Client: The target is a winged helix-turn-helix transcriptional regulator from an Armatimonadota bacterium. Its site is mostly helical, with adjoining loops and a short stretch of strand, and the binder is an antibody Fv.

Target sequence: MNTETVERVASLFGALSNPTRILIVREIIKEPLNVTAVTERLQIGQSSASQHLAVLERVGLIKVTRSGTSRIYEVRGPRVAKMVDTAEEFCIVHGLRGVPDATEMPEDV

Starting design: VH: EVQLVESGGGLVQPGGSLRLSCAASGFTFSSRIMHWVRQAPGKGLEWVAYIDLYTGSTYYADSVKGRFTISADTSKNTAYLQMNSLRAEDTAVYYCARALGIFLPYDLGYWGQGTLVTVSS VL: DIQMTQSPSSLSASVGDRVTITCRASQSINDYLAWYQQKPGKAPKLLIYSAPDLASGVPSRFSGSRSGTDFTLTISSLQPEDFATYYCQQNYRGSLTFGQGTKVEIK

Predicted structure:
Amino acid sequence: MNTETVERVASLFGALSNPTRILIVREIIKEPLNVTAVTERLQIGQSSASQHLAVLERVGLIKVTRSGTSRIYEVRGPRVAKMVDTAEEFCIVHGLRGVPDATEMPEDV
Amino acid sequence: EVQLVESGGGLVQPGGSLRLSCAASGFTFSSRIMHWVRQAPGKGLEWVAYIDLYTGSTYYADSVKGRFTISADTSKNTAYLQMNSLRAEDTAVYYCARALGIFLPYDLGYWGQGTLVTVSS
Amino acid sequence: DIQMTQSPSSLSASVGDRVTITCRASQSINDYLAWYQQKPGKAPKLLIYSAPDLASGVPSRFSGSRSGTDFTLTISSLQPEDFATYYCQQNYRGSLTFGQGTKVEIK
């Protein structure tokens, strides 16, 4: 494994090291969304949503396409969902405290 | 161990109403995605509805939209399907199912054994 | 709307046979496809989900593959417990559609 690959993997996990970005990914896994839909589902400000989406898009976890005048965000592929699901399964198997309960919304906006 | 138990099926006249229940155990209910899938006698599977218990959002197949309502009571670990304006074509075994993981909303990893709904004059 | 067409609708096979079932999507759905097994009088059971991942407890004789919009479920050596009906299910972009099913019967 070369240095560039290690740095890409580290950047990927860096983008996922934020509870709000994990929840954004969860919603976008369900269907493609624009910024307005993300702000509504997560109950965060539009500036915060845009910044988080930019972080996720920069590392390649989500991609953006245009549909008319809207920017639509979509997970790059089904492996994004598998990556975060594996992390959640790891926490469950080992009885780790702090596995997020989906009823608890992040507050850092 | 994840368990899902449906109840509330039975015989109902066309135009009638029925409420199905899905009692869940063995997992944290409040963060999951719960589905209803039906199967008419001798036929294939048809997705009906799902509820995202984290967001409260609900989604329906076109064939039932406006007539069926999916809901849940997290204090009772139970999902519900309220079926109104029932038609003969709604006759089926109704399964509740849970998504495989909180990040895998559409892969139905856990199923109940189903409850039969018969809509007949 | 995305339609899933399974083939064949039924097949007869012997224990030990290699069995393949095909599901064709009416449009590109990436790898957003799952396979289910259902025995008479029982609920469906998830076999394979998103890309070719086996669900927990599913034997390694089951595998999935894709070529364009054609998806294949393969049972490498059919066992007595594998006689069942198999369904594919697409879940691309929030849409859920099952194929009509393929019944695998004992020859």

Consultant: Every effect on binding here is estimated from modeled structures, and none has been tested experimentally. H: and L: mark the antibody's heavy and light chains, and residues without a prefix belong to the target. Numbering is sequential along each chain.

Client: The first design combines H:D52H and L:R93W. What do those residues do, and how does it fare?

Consultant: H:Asp52, in CDR-H2, forms salt bridges with Arg26 and Lys30, although it lies near the like-charged Glu27. L:Arg93, in CDR-L3, rests against Pro32 and pairs with Glu74. Predicted binding is greatly reduced, so the start remains the running best. The variant has no reliable pose. Removing charge pairs from both chains is a plausible cause, but the substitutions cannot be judged separately.

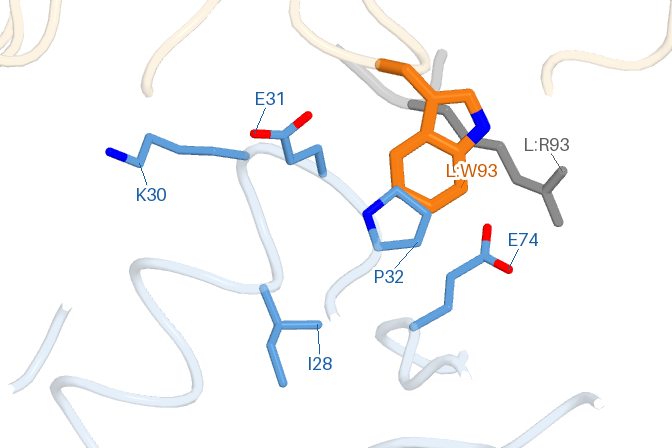
L:R93W is overlaid on the starting pose near Pro32 and Glu74, with the old side chain gray, the new one orange and target residues blue. These views use one predicted model apiece and draw its polar contacts as dashes; only those that persist from model to model count as bonds in the text.

Client: What about H:I102L with L:N91Y?

Consultant: H:Ile102, in CDR-H3, hydrogen-bonds to Arg26 through its backbone and leans on Glu88. L:Asn91, in CDR-L3, has no steady target contact. Predicted binding is essentially unchanged, and neither substitution is kept. H:Leu102 makes the same contacts, as might be expected of an isomer, and L:Tyr91 finds no lasting partner. A hydrogen bond appears between H:Tyr59 and Arg41 without evident benefit.

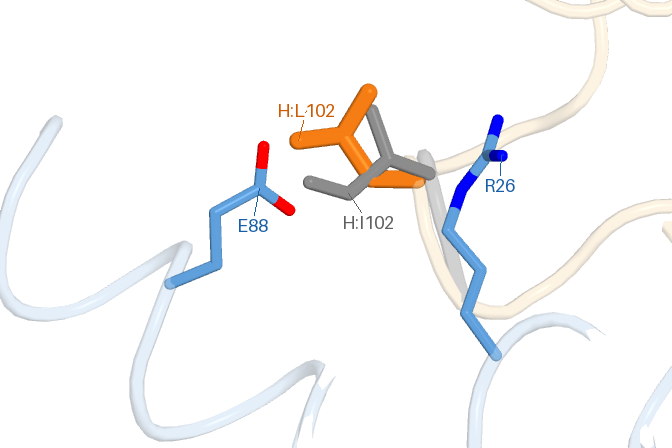
H:I102L is shown beside Arg26 and Glu88.

Client: What happens with H:Y54E?

Consultant: H:Tyr54, in CDR-H2, lies against Leu23, Arg26 and Thr103. With glutamate there, predicted binding is sharply reduced, and the substitution is dropped. The complex cannot be placed with confidence. A carboxylate may be poorly suited to a spot beside the nonpolar Leu23 and the acidic Glu27.

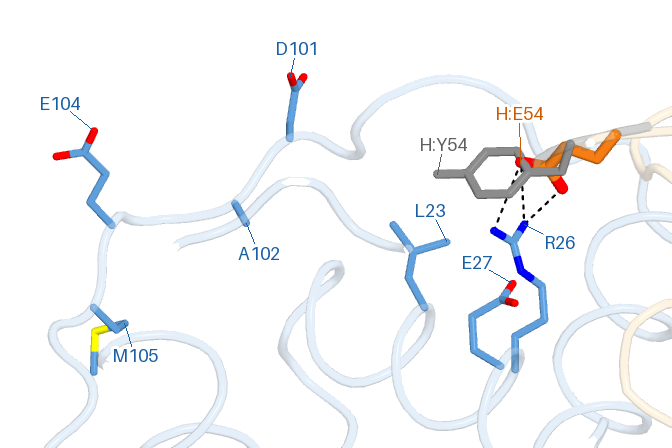
H:Y54E is shown with Leu23, Arg26 and Glu27.

Client: And H:Y54L, at the same position?

Consultant: It replaces the same ring against Leu23, Arg26 and Thr103. Predicted binding is improved, and this design becomes the running best. H:Leu54 retains only the packing against Arg26, so the contacts alone do not explain the gain. Comparing tyrosine, glutamate and leucine suggests that a compact, nonpolar side chain fits this spot most comfortably.

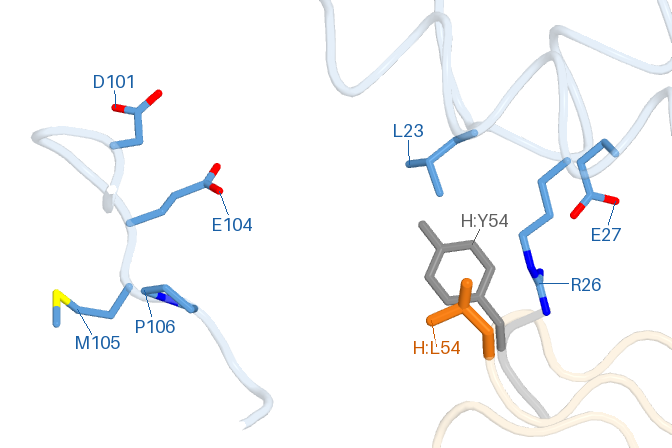
H:Y54L appears next to Leu23, Arg26 and Glu27.

Client: With H:Leu54 carried forward, what do H:T28W and L:Y32V do?

Consultant: H:Thr28, in CDR-H1, makes no consistent contact, while L:Tyr32, in CDR-L1, covers the target loop at Gly77 and Pro78. The pair leaves predicted binding reduced and is not kept. H:Trp28 only grazes Arg97, and L:Val32 reaches Pro78 but not Gly77. L:Ser50 gains a backbone hydrogen bond with Lys82, while L:Arg93 stops packing against Glu74. Valine may be too small to cover the loop, though the tryptophan could also contribute.

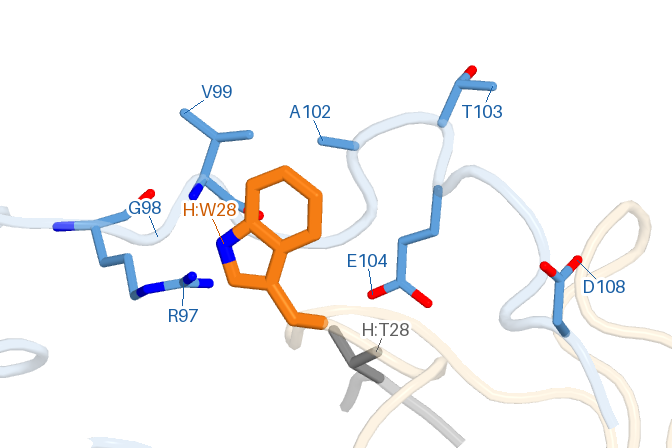
H:T28W is shown with Arg97, Gly98 and Val99.

Client: How does the design with H:A99G and L:D53Y compare?

Consultant: H:Ala99, in CDR-H3, has no stable target contact, and L:Asp53, in CDR-L2, forms a salt bridge with Lys82. Predicted binding is much reduced, so the running best stands. L:Tyr53 lies against Lys82 without pairing with its charge, and H:Gly99 still has no partner. Some packing appears elsewhere, but H:Ile102 loses its hydrogen bond to Arg26, H:Pro105 its contact with Ile29, and L:Arg93 its packing against Glu74. The missing salt bridge, a loop loosened by glycine, or both could be responsible.

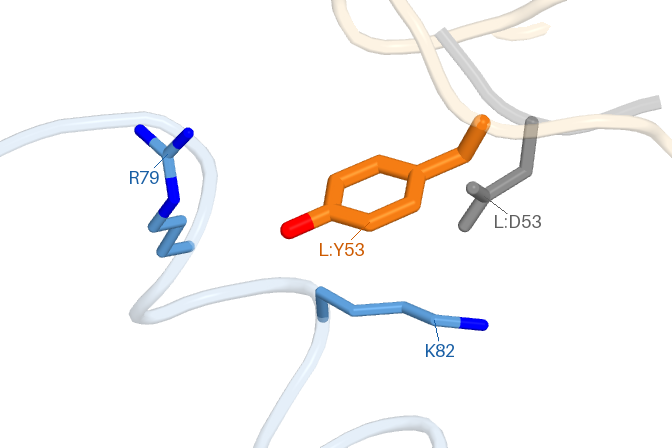
L:D53Y is drawn beside Arg79 and Lys82.

Client: What does H:F103L do?

Consultant: H:Phe103, in CDR-H3, sits among the helical residues Ile22, Arg26, Ile29, Val84, Asp85 and Glu88. Predicted binding is greatly reduced, and phenylalanine stays. No dependable pose emerges for the variant. Leucine is also hydrophobic, so this pocket probably needs the size and flat shape of the ring.

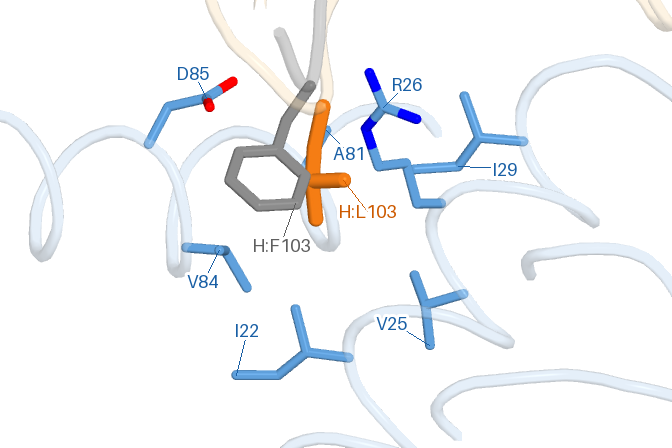
H:F103L is shown among Ile22, Arg26, Ile29, Val84 and Asp85.

Client: And L:D31F?

Consultant: In the running best, L:Asp31 of CDR-L1 just brushes Pro78 and Arg79. The result is strongly reduced predicted binding, so aspartate is retained. L:Phe31 only skims Pro78, and the packing of L:Arg93 against Glu74 is lost. The substitution probably gives up a useful negative charge near Arg79 while leaving a hydrophobic ring largely unburied.

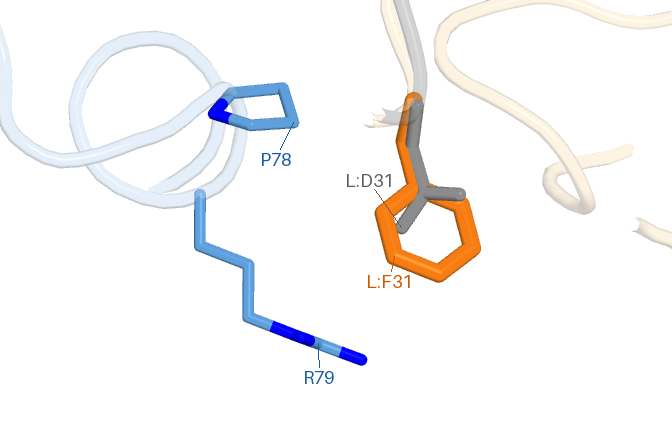
L:D31F appears alongside Pro78 and Arg79.

Client: What comes of L:N30K together with L:S50R?

Consultant: L:Asn30, in CDR-L1, lightly touches Arg76, Gly77 and Pro78, and L:Ser50, in CDR-L2, has slight contact with Pro78 and Lys82. Predicted binding is reduced by a wide margin, and neither is adopted. The pose is too uncertain to read contacts from. Both substitutions bring long, positive side chains toward a patch bearing Arg76, Arg79 and Lys82, so repulsion or crowding is plausible.

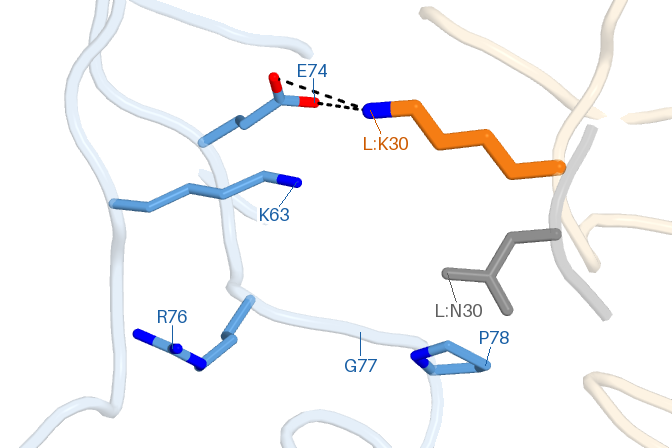
L:N30K is shown with Arg76, Gly77 and Pro78.

Client: How about H:Y59I and L:D31G?

Consultant: H:Tyr59, in CDR-H2, hydrogen-bonds to Arg41 in the running best, and L:Asp31 borders Pro78 and Arg79. Here predicted binding is greatly reduced, and both original residues stay. H:Ile59 has no steady contact, L:Gly31 hardly reaches Pro78, and L:Arg93 again loses its packing against Glu74. The design removes both a hydroxyl and a carboxylate near target arginines, and either loss could matter.

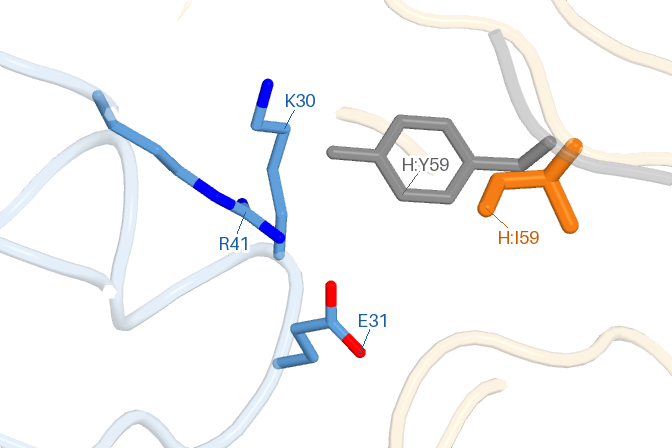
H:Y59I is drawn with Lys30, Glu31 and Arg41.

Client: What is the effect of L:Y32M?

Consultant: It replaces the ring lying over Gly77 and Pro78. Predicted binding is sharply reduced, so tyrosine remains. L:Met32 makes only a glancing contact with Val75, and L:Arg93 no longer packs against Glu74. Together with the valine design, this suggests that a flat ring covers the glycine and proline better than an aliphatic chain does.

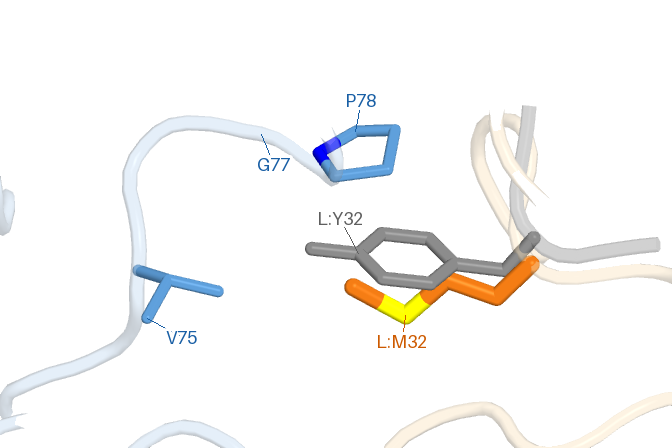
L:Y32M is shown near Val75, Gly77 and Pro78.

Client: What about H:Y59F with H:Y106F?

Consultant: H:Tyr59 bonds to Arg41, while H:Tyr106, in CDR-H3, rests on Lys30 and hydrogen-bonds to its backbone. For this pair, predicted binding is much reduced, and the running best holds. H:Phe106 still rests on Lys30, but both hydrogen bonds are gone, as is the packing of L:Arg93 against Glu74. H:Phe59 has no lasting contact. Since only the hydroxyls are removed, at least one of them probably matters.

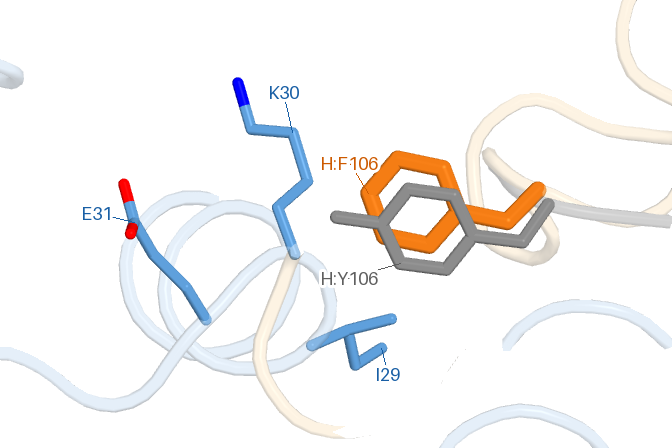
H:Y106F appears with Ile29, Lys30 and Glu31.

Client: How do H:I33E and H:G101V fare?

Consultant: H:Ile33, in CDR-H1, grazes Arg26, and H:Gly101, in CDR-H3, sits just within reach of Asp85 and Glu88. Predicted binding is strongly reduced, and the design is set aside. With no trustworthy pose, any reason is tentative. Valine may crowd the helix or distort the loop, and glutamate may put a charge where nonpolar packing is needed.

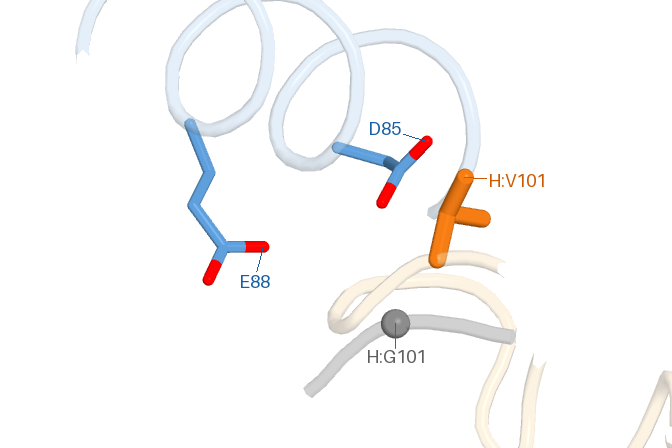
H:G101V is overlaid on the running best's pose beside Asp85 and Glu88.

Client: And H:R32W combined with L:D31F?

Consultant: H:Arg32, in CDR-H1, forms a salt bridge with Glu88, and L:Asp31 lies at the edge of Pro78 and Arg79. Predicted binding is greatly reduced, so neither is carried forward. The variant settles into no clear arrangement. Tryptophan cannot form the salt bridge, but L:D31F is already very costly alone, so the effect of H:R32W remains uncertain.

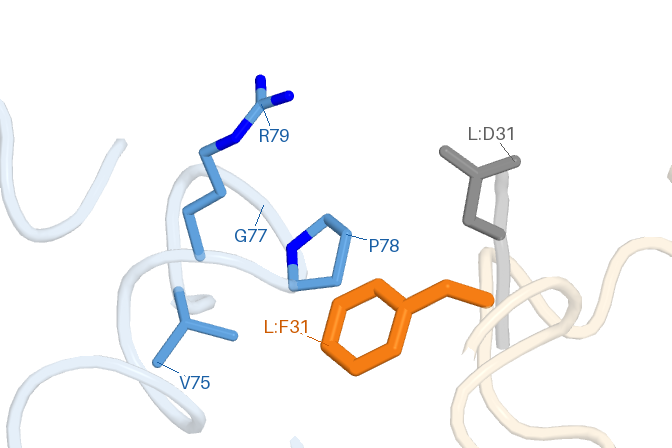
L:D31F is shown with Gly77, Pro78 and Arg79.

Client: What happens with H:I102S and H:P105L?

Consultant: Both sit in CDR-H3. H:Ile102 has its backbone hydrogen bond to Arg26 and leans on Glu88, while H:Pro105 lies against Ile29 and Lys30. Predicted binding is improved, making this the running best. H:Ser102 keeps the bond to Arg26, adds a backbone hydrogen bond to Asp85 and hydrogen-bonds to Glu88. H:Leu105 preserves proline's contacts.

Between them, H:Phe103 gains packing against Ala81 and a backbone hydrogen bond to Asp85 while leaving Glu88, and H:Leu104 shifts its packing from Asp85 to Lys82. A small polar side chain may suit the acidic neighbors, and removing proline may let the loop settle differently. Neither substitution can be credited alone.

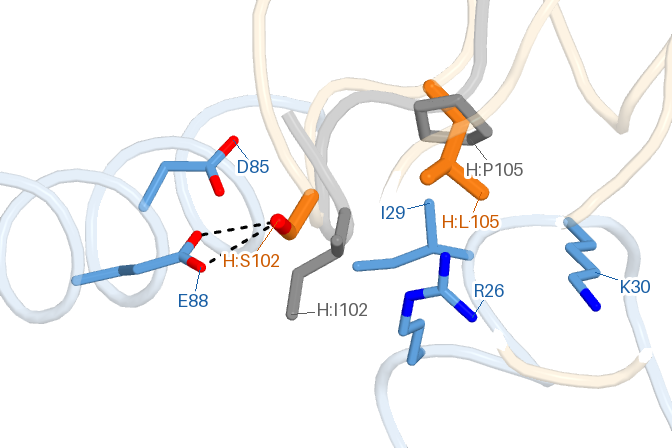
H:I102S and H:P105L are shown with Arg26, Ile29, Lys30, Asp85 and Glu88.

Client: Which design is best overall?

Consultant: The one carrying H:Y54L, H:I102S and H:P105L. Its predicted binding is greatly improved over the start, and its interface is modeled with confidence.

Final design: VH: EVQLVESGGGLVQPGGSLRLSCAASGFTFSSRIMHWVRQAPGKGLEWVAYIDLLTGSTYYADSVKGRFTISADTSKNTAYLQMNSLRAEDTAVYYCARALGSFLLYDLGYWGQGTLVTVSS VL: DIQMTQSPSSLSASVGDRVTITCRASQSINDYLAWYQQKPGKAPKLLIYSAPDLASGVPSRFSGSRSGTDFTLTISSLQPEDFATYYCQQNYRGSLTFGQGTKVEIK

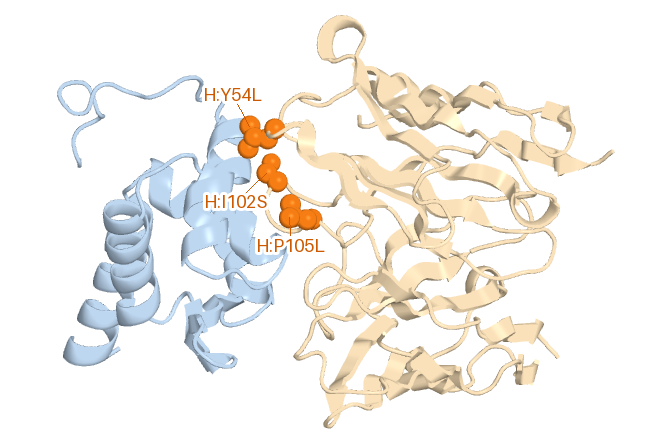
The whole final complex is shown with the target pale blue, the binder pale orange and the side chains that differ from the start as orange spheres.

Client: So what does this target want from a binder?

Consultant: The predictions favor a CDR-H3 that sets the aromatic H:Phe103 among Ile22, Ile29, Ala81 and Val84. Around it, they favor the combination of a small polar H:Ser102 near Asp85 and Glu88 with a nonpolar H:Leu105 against Ile29 and Lys30. They also prefer the compact H:Leu54 beside Arg26, the ring of L:Tyr32 over Gly77 and Pro78, and the acidic L:Asp31, which pairs with Arg79 in the final model.

Paired substitutions give less certain support for keeping H:Asp52 near Arg26 and Lys30, L:Asp53 near Arg79 and Lys82, L:Arg93 near Glu74, and the hydroxyls of H:Tyr59 and H:Tyr106. The predictions argue against an acid in place of H:Leu54, aliphatic replacements for H:Phe103 or L:Tyr32, trading charged contacts for bulky rings, and probably extra positive charge facing Arg76, Arg79 and Lys82.